The target is the CRISPR-associated endoribonuclease Cas2 from Actinomycetes.

Target sequence: MDLLVTYDVETVTPRGQRRLRKVAKTCEAYGHRVQQSVFEVVCRETDKVRLVAALQEVIDPAQDTIRIYRLPAHALDDVEHLGKPRLIEPRGALVI

Starting nanobody, numbered sequentially along the chain: AVQLQASGGGFVQPGGSLRLSCAASGFTDDVYIMDWFRQAPGKEREFVSEILIELDVTYYADSVKGRFTISRDNSKNTVYLQMNSLRAEDTATYYCAKSKPYVNYSRREYYWGQGTQVTVSS

Modelled complex:
Amino acid sequence: MDLLVTYDVETVTPRGQRRLRKVAKTCEAYGHRVQQSVFEVVCRETDKVRLVAALQEVIDPAQDTIRIYRLPAHALDDVEHLGKPRLIEPRGALVI
Amino acid sequence: AVQLQASGGGFVQPGGSLRLSCAASGFTDDVYIMDWFRQAPGKEREFVSEILIELDVTYYADSVKGRFTISRDNSKNTVYLQMNSLRAEDTATYYCAKSKPYVNYSRREYYWGQGTQVTVSS
Repeated sequence: MDLLVTYDVETVTPRGQRRLRKVAKTCEAYGHRVQQSVFEVVCRETDKVRLVAALQEVIDPAQDTIRIYRLPAHALDDVEHLGKPRLIEPRGALVI
Repeated sequence: AVQLQASGGGFVQPGGSLRLSCAASGFTDDVYIMDWFRQAPGKEREFVSEILIELDVTYYADSVKGRFTISRDNSKNTVYLQMNSLRAEDTATYYCAKSKPYVNYSRREYYWGQGTQVTVSS
């Protein structure tokens, strides 16, 4: 299945900044970063269940939001890119 | 190259315990997923447990919840599977696996370690 994972994590406090880092690292383990807070994930249903479980353990549901969009099959093959080609940025670059 | 070494299998009576180890090397990832799988003769390889390294987020198959515990050492180089209250059904070859980086619309692919045999018998 094709997923688009987006998140908005509270970053005013040090605790929120730590959660943001953890959310990003969790998403990196399952998928590919395409924007600062947006990941593309191609996975099986069981992988999605594990990703959701991992994200639920990391976020503060009173402060943070994650949206996971289930896309039509192969939707991630047909993404139109405008502007600077940022999607090829080397892995491990974590700037939040 | 990624190398995984599973060890700690053996013979144990029902109700007994074993601790499996998986030593991992050959990669530079700070955050990564390590899985335990098992395969009994004539059966498909099945998922047992998962840990997201660095964050220590864990997940278990329903068949092992409450009996098995996945953990890691502080160096992140070794992952453990503590198996308690073992049953005959737990008899299998156990494998550790590291997920490969995301690559093109395929399912998750793994680097596999050598298996270690666990036999639960009276």

Every structure and effect described here comes from computational prediction, not measurement.

## Round 1: I33D

The predicted binding call for I33D, in the binder's CDR1 loop, is a loss. Aspartate puts a negative charge where there was a hydrophobic side chain, but neither version can be placed reliably on the target, so contacts cannot explain the result. The starting design remains the current lead.

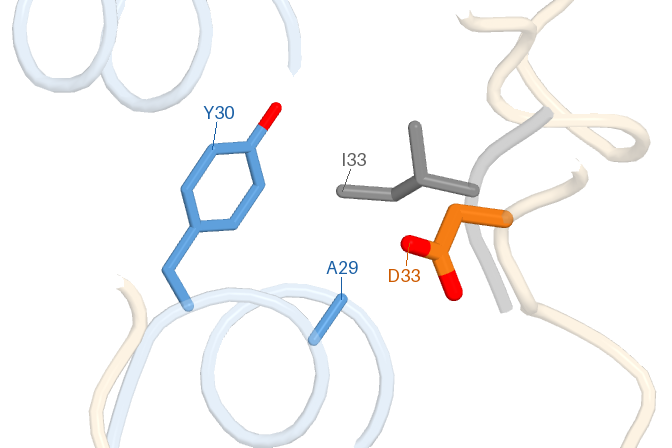
I33D near target Ala29 and Tyr30, with the old side chain in gray, the new one in orange and target residues in blue. Throughout, dashed lines are the polar contacts of just the one model drawn; the discussion ignores those that don't recur across predictions.

## Round 2: L55V

After L55V, in CDR2, predicted binding improves. The binder now settles into a defined pose, with Val55 against Lys22 and Lys25 on a target helix. Lysine has a long hydrocarbon stem beneath its charged tip, and compact valine may fit these stems better than leucine does. This variant becomes the current lead.

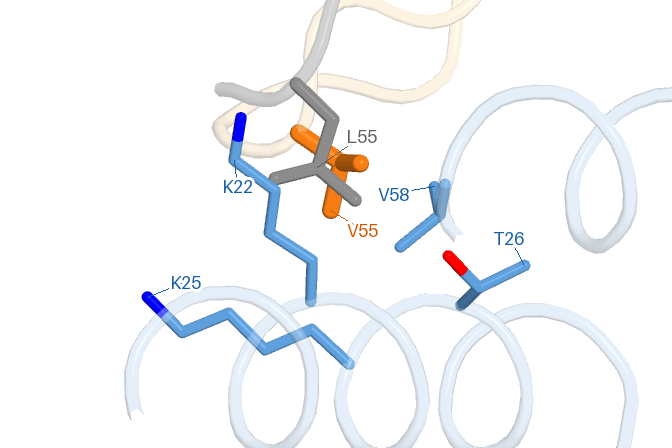
L55V with target Lys22, Lys25, Thr26 and Val58.

## Round 3: R108D

For R108D, in CDR3, the prediction amounts to a large setback. In the current lead, Arg108 forms a salt bridge with target Asp47, although it also lies near the like-charged target Arg50. With aspartate, no dependable pose emerges. The charge reversal plausibly turns attraction to Asp47 into repulsion, and the substitution is dropped.

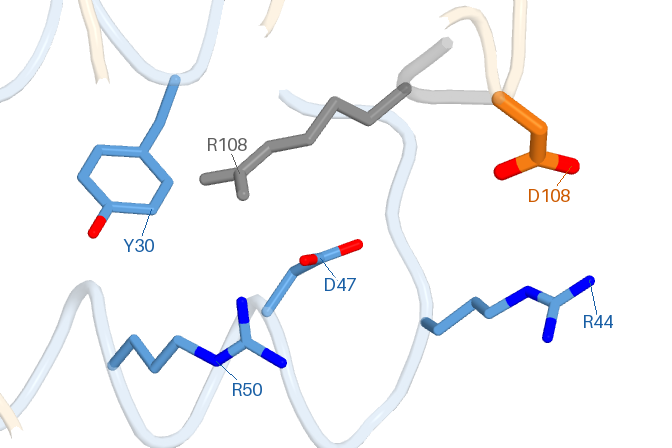
R108D overlaid on the earlier pose, with target Tyr30, Arg44, Asp47 and Arg50.

## Round 4: I33V, V57I, R108H

Together, I33V, V57I and R108H appear highly detrimental to predicted binding. Each alters a contact in a different loop: Ile33 rests on target Ala29 and Tyr30, Val57 on target Ala54 and Glu57, and Arg108 pairs with target Asp47. The variant has no clear placement. Histidine, shorter than arginine and mostly neutral, is a reasonable suspect, but its effect is not isolated. The current lead stands.

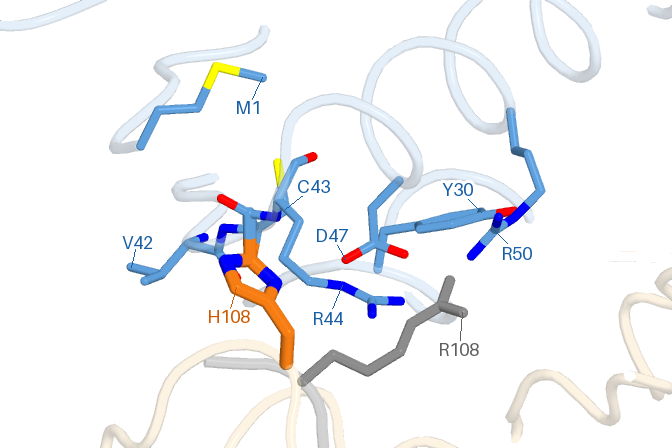
R108H among target residues including Tyr30, Arg44, Asp47 and Arg50.

## Round 5: I33P

As I read the prediction, I33P is a gain for binding. Ile33 touches target Ala29 and Tyr30, whereas Pro33 keeps only Ala29. Other binder residues gain contacts, however: Val31 with target Glu28, Leu52 with target Tyr30, and Glu54 with target Lys25. Proline's small, rigid ring may shape CDR1 so that its neighbors can come closer. The substitution is carried forward.

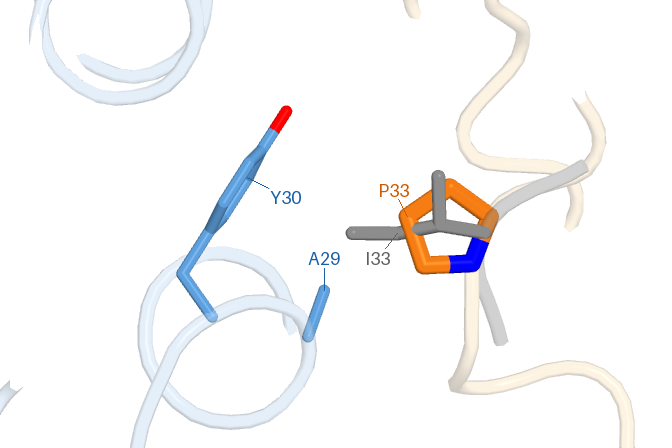
I33P beside target Ala29 and Tyr30.

## Round 6: Y105H

Computed binding for Y105H, in CDR3, is essentially unaltered. Tyr105 hydrogen-bonds to His32 and Glu40 on the target's strands and lies against both, along with target Val42 and Ile88. His105 loses the hydrogen bonds and leans on target Glu40 and Leu76. A smaller aromatic ring may be enough here, but the current lead keeps tyrosine.

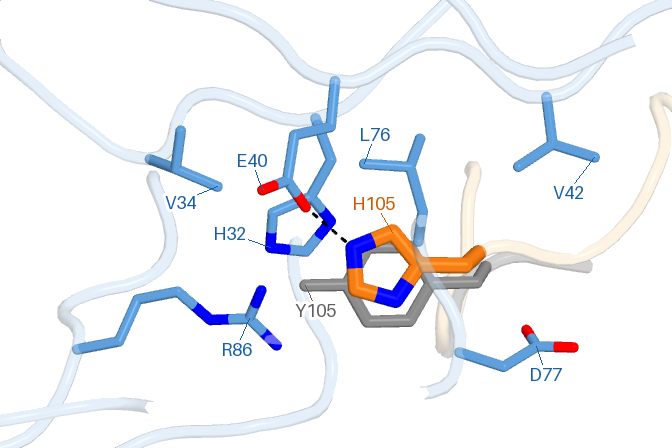
Y105H with nearby target residues including His32, Glu40, Val42 and Leu76.

## Round 7: D29R, E50D, Y102G

The modelled binding call for D29R, E50D and Y102G is a gain. In CDR1, Asp29 gives up a salt bridge to target Arg91, and Arg29 finds no lasting partner. In CDR2, the shorter Asp50 keeps the salt bridge to target Arg50 but loses a hydrogen bond to target Tyr30. In CDR3, Tyr102's contacts with target Gly31, His32 and Val42 give way to a backbone hydrogen bond between Gly102 and His32.

The pose shifts, costing binder Pro33 and Leu52 some packing while bringing Tyr32 onto target Ala29 and Pro101 onto target Ala29 and Tyr30. Removing the bulky ring may let CDR3 sit closer, though no single substitution can take the credit. All three enter the current lead.

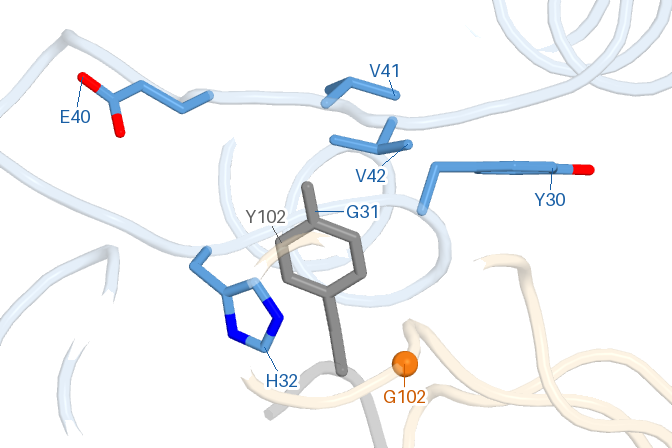
Y102G with target Tyr30 to His32 and Glu40 to Val42.

## Round 8: G102D

After G102D, predicted binding deteriorates sharply. The backbone hydrogen bond to target His32 disappears, and Asp102 makes no stable contact. As the binder shifts, Val103 and Tyr105 pick up contacts, but Pro101 leaves target Ala29 and Tyr30, and Val57 leaves target Glu57. In this particular background, the loop seems unable to accommodate aspartate without moving. Gly102 stays.

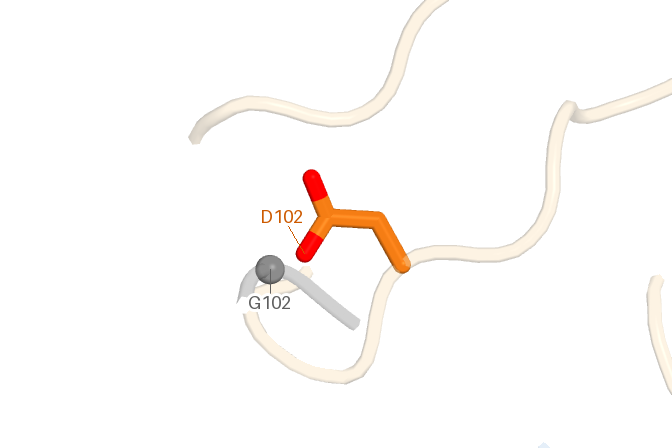
G102D, with no target residue close enough to be drawn.

## Round 9: V31I, V55I, P101A

In summary, V31I, V55I and P101A are predicted to be a major setback. Ile31 touches target Glu28 and Ala29 instead of Lys25 and Glu28, and Ile55 retains valine's lysine contacts. Pro101 spans target Ala29, Tyr30, Gly31 and His32, but Ala101 holds none of them, and the shifted pose also loses Gly102's hydrogen bond. The contacts point toward the missing proline without proving it responsible. None of these substitutions is kept.

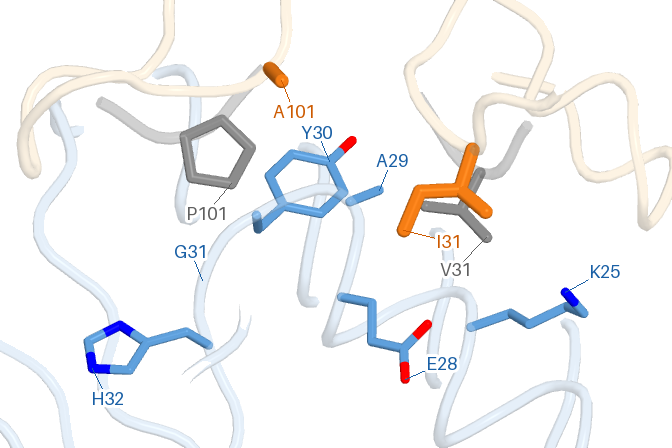
V31I and P101A with target Lys25 and Glu28 to His32.

## Round 10: V55Q, P101S, N104L

V55Q, P101S and N104L appear detrimental to modelled binding. Gln55 trades target Lys22 for Thr26 and hydrogen-bonds to the backbone of target Lys25. Ser101 only grazes target Ala29, and binder position 104 is marginal before and after. The pose moves, adding packing on target Tyr30 and Cys43 but breaking the salt bridge to target Arg50 and hydrogen bonds to target His32 and Glu40. The new contacts apparently fail to compensate, and the current lead is unchanged.

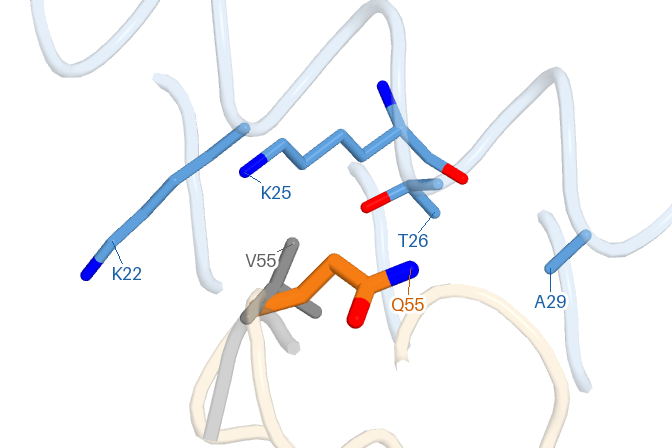
V55Q with target Lys22, Lys25, Thr26 and Ala29.

## Round 11: D50E, G102D, R107E

The way I see it, D50E, G102D and R107E together are a predicted gain for binding. The longer Glu50 regains the hydrogen bond to target Tyr30 and lies along target Arg50 while keeping their salt bridge. Asp102 now preserves the backbone bond to target His32, and binder position 107 has no steady partner either way. Elsewhere, Arg108 gains a hydrogen bond to the backbone of target Tyr30, while binder Asp35 and Tyr110 lose polar contacts.

Notice that G102D alone fares badly in round 8, so its effect evidently depends on the surrounding sequence. Glutamate's extra reach may help hold the pose, but that is an inference. This variant becomes the current lead.

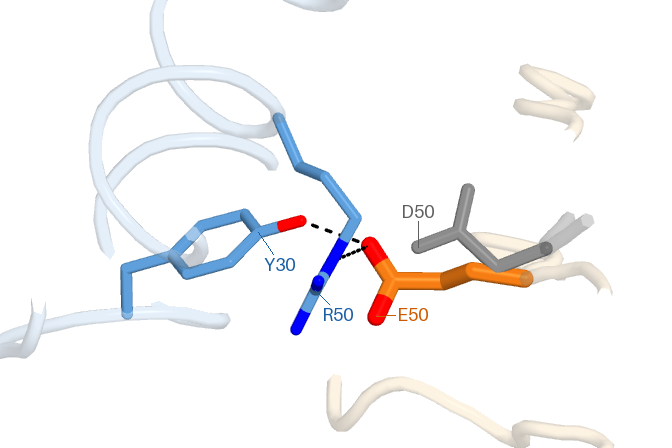
D50E with target Tyr30 and Arg50.

## Round 12: R108G

The computed result for R108G is much weaker binding. Arg108 now lies against target Tyr30 and hydrogen-bonds to the target backbone at Ala29 and Tyr30. Glycine has no side chain to do this, and the variant lacks a trustworthy pose. Arginine probably suits this spot because the end of a helix exposes carbonyl oxygens to a long hydrogen-bond donor. It is retained.

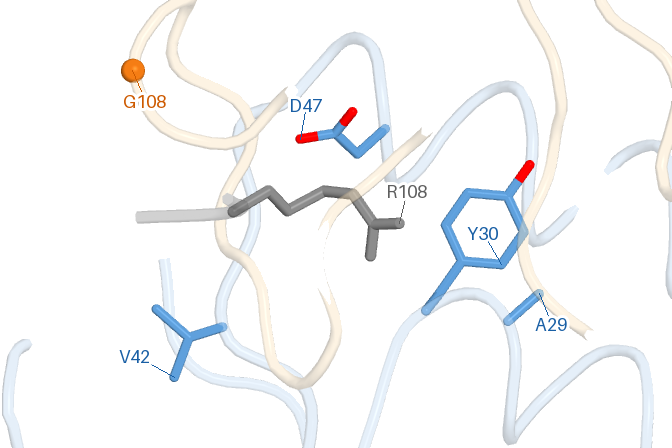
R108G overlaid on the earlier pose, with target Ala29, Tyr30, Val42 and Asp47.

## Round 13: Y32F, V57Y, P101T

The predicted call for Y32F, V57Y and P101T is a large loss of binding. Phe32 loses tyrosine's contact with target Ala29 and merely brushes target Arg91. Tyr57 adds target Ala53 to valine's contacts, but Thr101 lets go of the target stretch from Ala29 to His32. Arg108 also swaps its bonds to the target backbone for a salt bridge with target Asp47. Loosening around Ala29 may outweigh the extra packing, and the set is discarded.

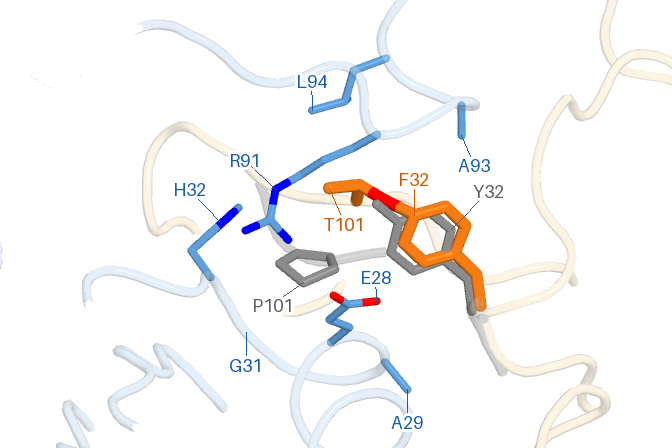
P101T and Y32F with target residues including Ala29, Gly31, His32 and Arg91.

## Round 14: V55F, S106T, R108Y

After V55F, S106T and R108Y, modelled binding deteriorates greatly. No reliable pose remains to inspect. Ser106 only skims target Val42 in the current lead, so suspicion falls more on the other substitutions: phenylalanine may crowd target Lys22 and Lys25, and tyrosine may not reproduce arginine's hydrogen bonds to the target backbone. The current lead holds.

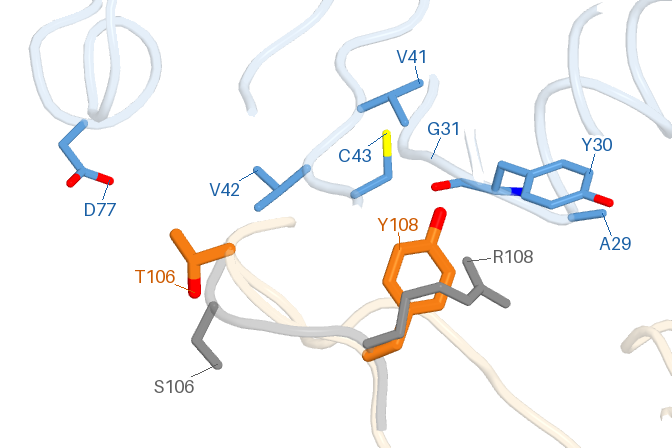
R108Y and S106T overlaid on the earlier pose, near target Ala29 to Gly31 and Val41 to Cys43.

## Round 15: Y32V

For Y32V, in CDR1, the prediction sums up as a severe setback. Tyr32 rests on target Ala29, whereas Val32 makes no consistent contact. Neighboring Val31 also loses target Lys25 and Glu28, and gains elsewhere, such as binder Tyr59 meeting target Val49, do not make up for it. The larger tyrosine may help seat this part of CDR1 against the helix, and it stays.

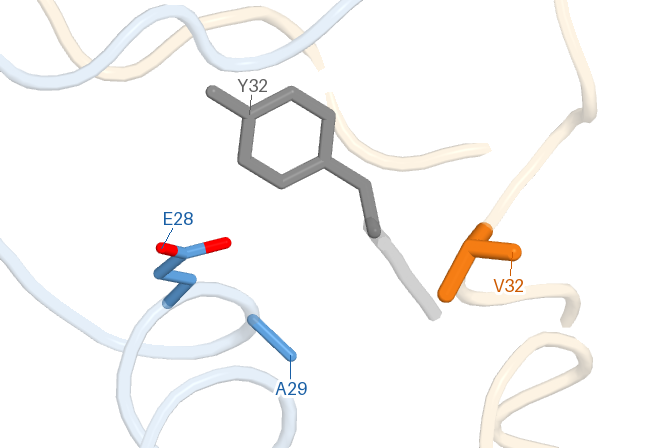
Y32V beside target Glu28 and Ala29.

## Round 16: E54G, P101G, R108E

E54G, P101G and R108E appear strongly detrimental to computed binding. They remove the side chains behind Glu54's salt bridge to target Lys25, Pro101's packing and Arg108's hydrogen bonds, and the binder's position becomes uncertain. The glycines may also make CDR2 and CDR3 floppier. These effects cannot be separated, and nothing is carried forward.

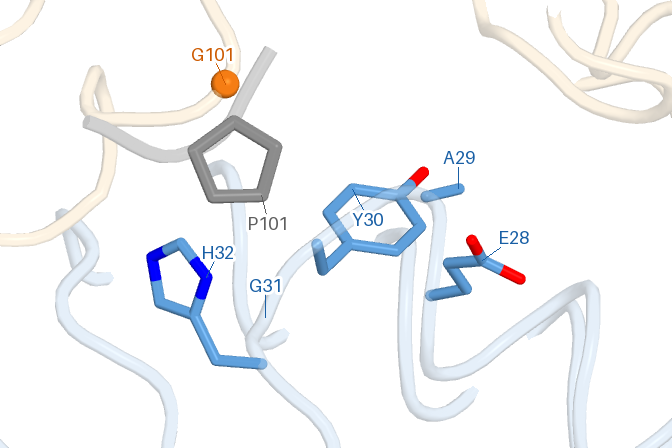
P101G overlaid on the earlier pose, with target Glu28 to His32.

## Round 17: R29W, E50R, R108P

I read R29W, E50R and R108P as a heavy loss for predicted binding. In the current lead, Arg29 has a salt bridge to target Glu28, which tryptophan cannot form. E50R would set a positive charge against the target's own Arg50, and Pro108 cannot donate hydrogen bonds. Any of these could explain why no convincing pose is found. The current lead is kept.

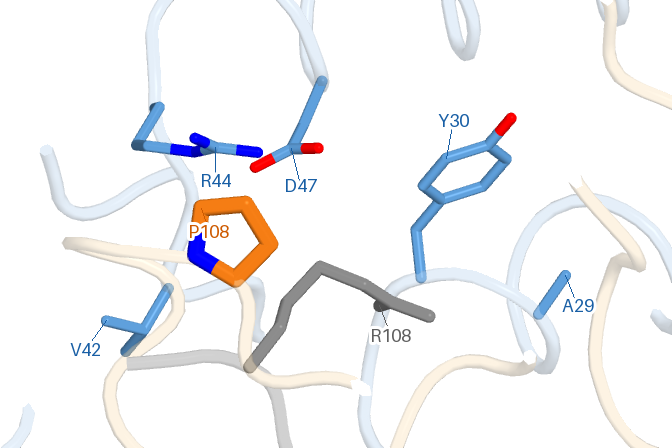
R108P overlaid on the earlier pose, with target Ala29, Tyr30, Val42, Arg44 and Asp47.

## Round 18: E50Y, N104Q, Y105I

Computed binding for E50Y, N104Q and Y105I is far weaker. The variant cannot be placed with confidence. Tyr50 lacks the charge to pair with target Arg50, and Ile105 lacks both the ring that lies on the target's strands and the hydroxyl suited to target Glu40. Asn104 scarcely reaches target Arg91, so its replacement may matter less. None is adopted.

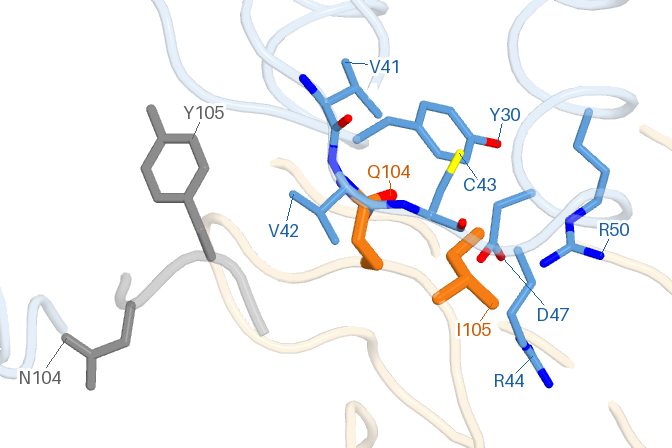
Y105I and N104Q overlaid on the earlier pose, with target residues including Tyr30, Val42 and Arg50.

## Round 19: P101H

The predicted binding call for P101H is a large loss. His101 touches target Tyr30 and hydrogen-bonds to its backbone, but gives up proline's contacts with target Ala29, Gly31 and His32. Arg108 again leaves the target backbone for target Asp47. This lone substitution suggests that proline's shape and rigidity matter, consistent with the losses in combinations carrying alanine, serine, threonine or glycine here. Pro101 stays.

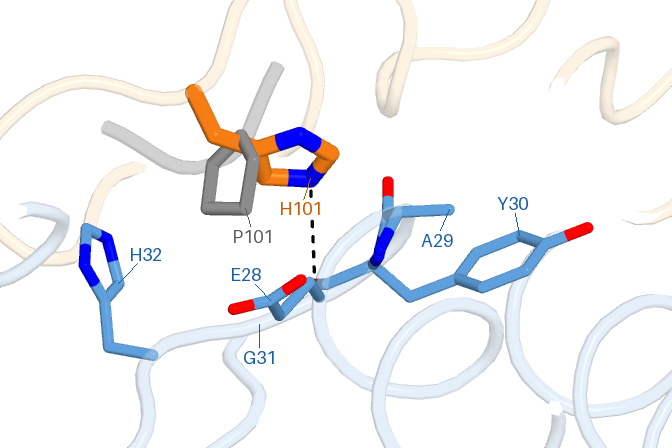
P101H with target Glu28 to His32.

## What this target wants

The best design overall comes from round 11. It differs from the start by D29R, I33P, L55V, Y102D and R107E, and is predicted to bind far better, with a confidently modelled interface.

Its sequence: AVQLQASGGGFVQPGGSLRLSCAASGFTRDVYPMDWFRQAPGKEREFVSEILIEVDVTYYADSVKGRFTISRDNSKNTVYLQMNSLRAEDTATYYCAKSKPDVNYSEREYYWGQGTQVTVSS

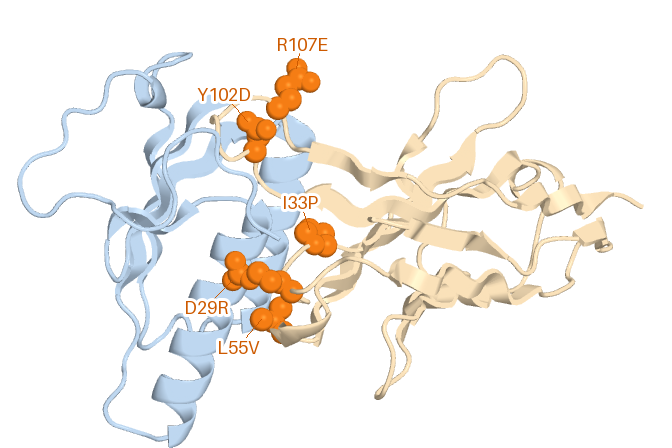
The whole final complex, with the target in pale blue, the binder in pale orange and side chains that differ from the start as orange spheres.

The predictions favor a binder that closely surrounds target Ala29 to His32, where a helix leads into a strand. Single substitutions give the clearest support for rigid prolines at binder positions 33 and 101, tyrosine at 32, and arginine at 108 to reach the target backbone. They also favor compact valine over leucine at 55, against target Lys22 and Lys25.

With less direct evidence, they favor complementary charges: binder Glu50 with target Arg50, binder Glu54 with target Lys25, and binder Arg29 with target Glu28. An aromatic ring at binder position 105 covers the target's strands, with tyrosine and histidine faring similarly, while binder Phe47, Val57 and Tyr59 line the target helix from Arg50 to Glu57. Binder position 102 contributes through its backbone, so the side chain it tolerates depends on context.

The predictions argue against replacing Pro101 or Arg108, shrinking Tyr32, or putting aspartate at binder position 33, and combinations that remove the acid at binder position 50 also fare badly. A new hydrogen bond or salt bridge is not expected to help if it comes at the cost of the close fit around target Ala29 and Tyr30.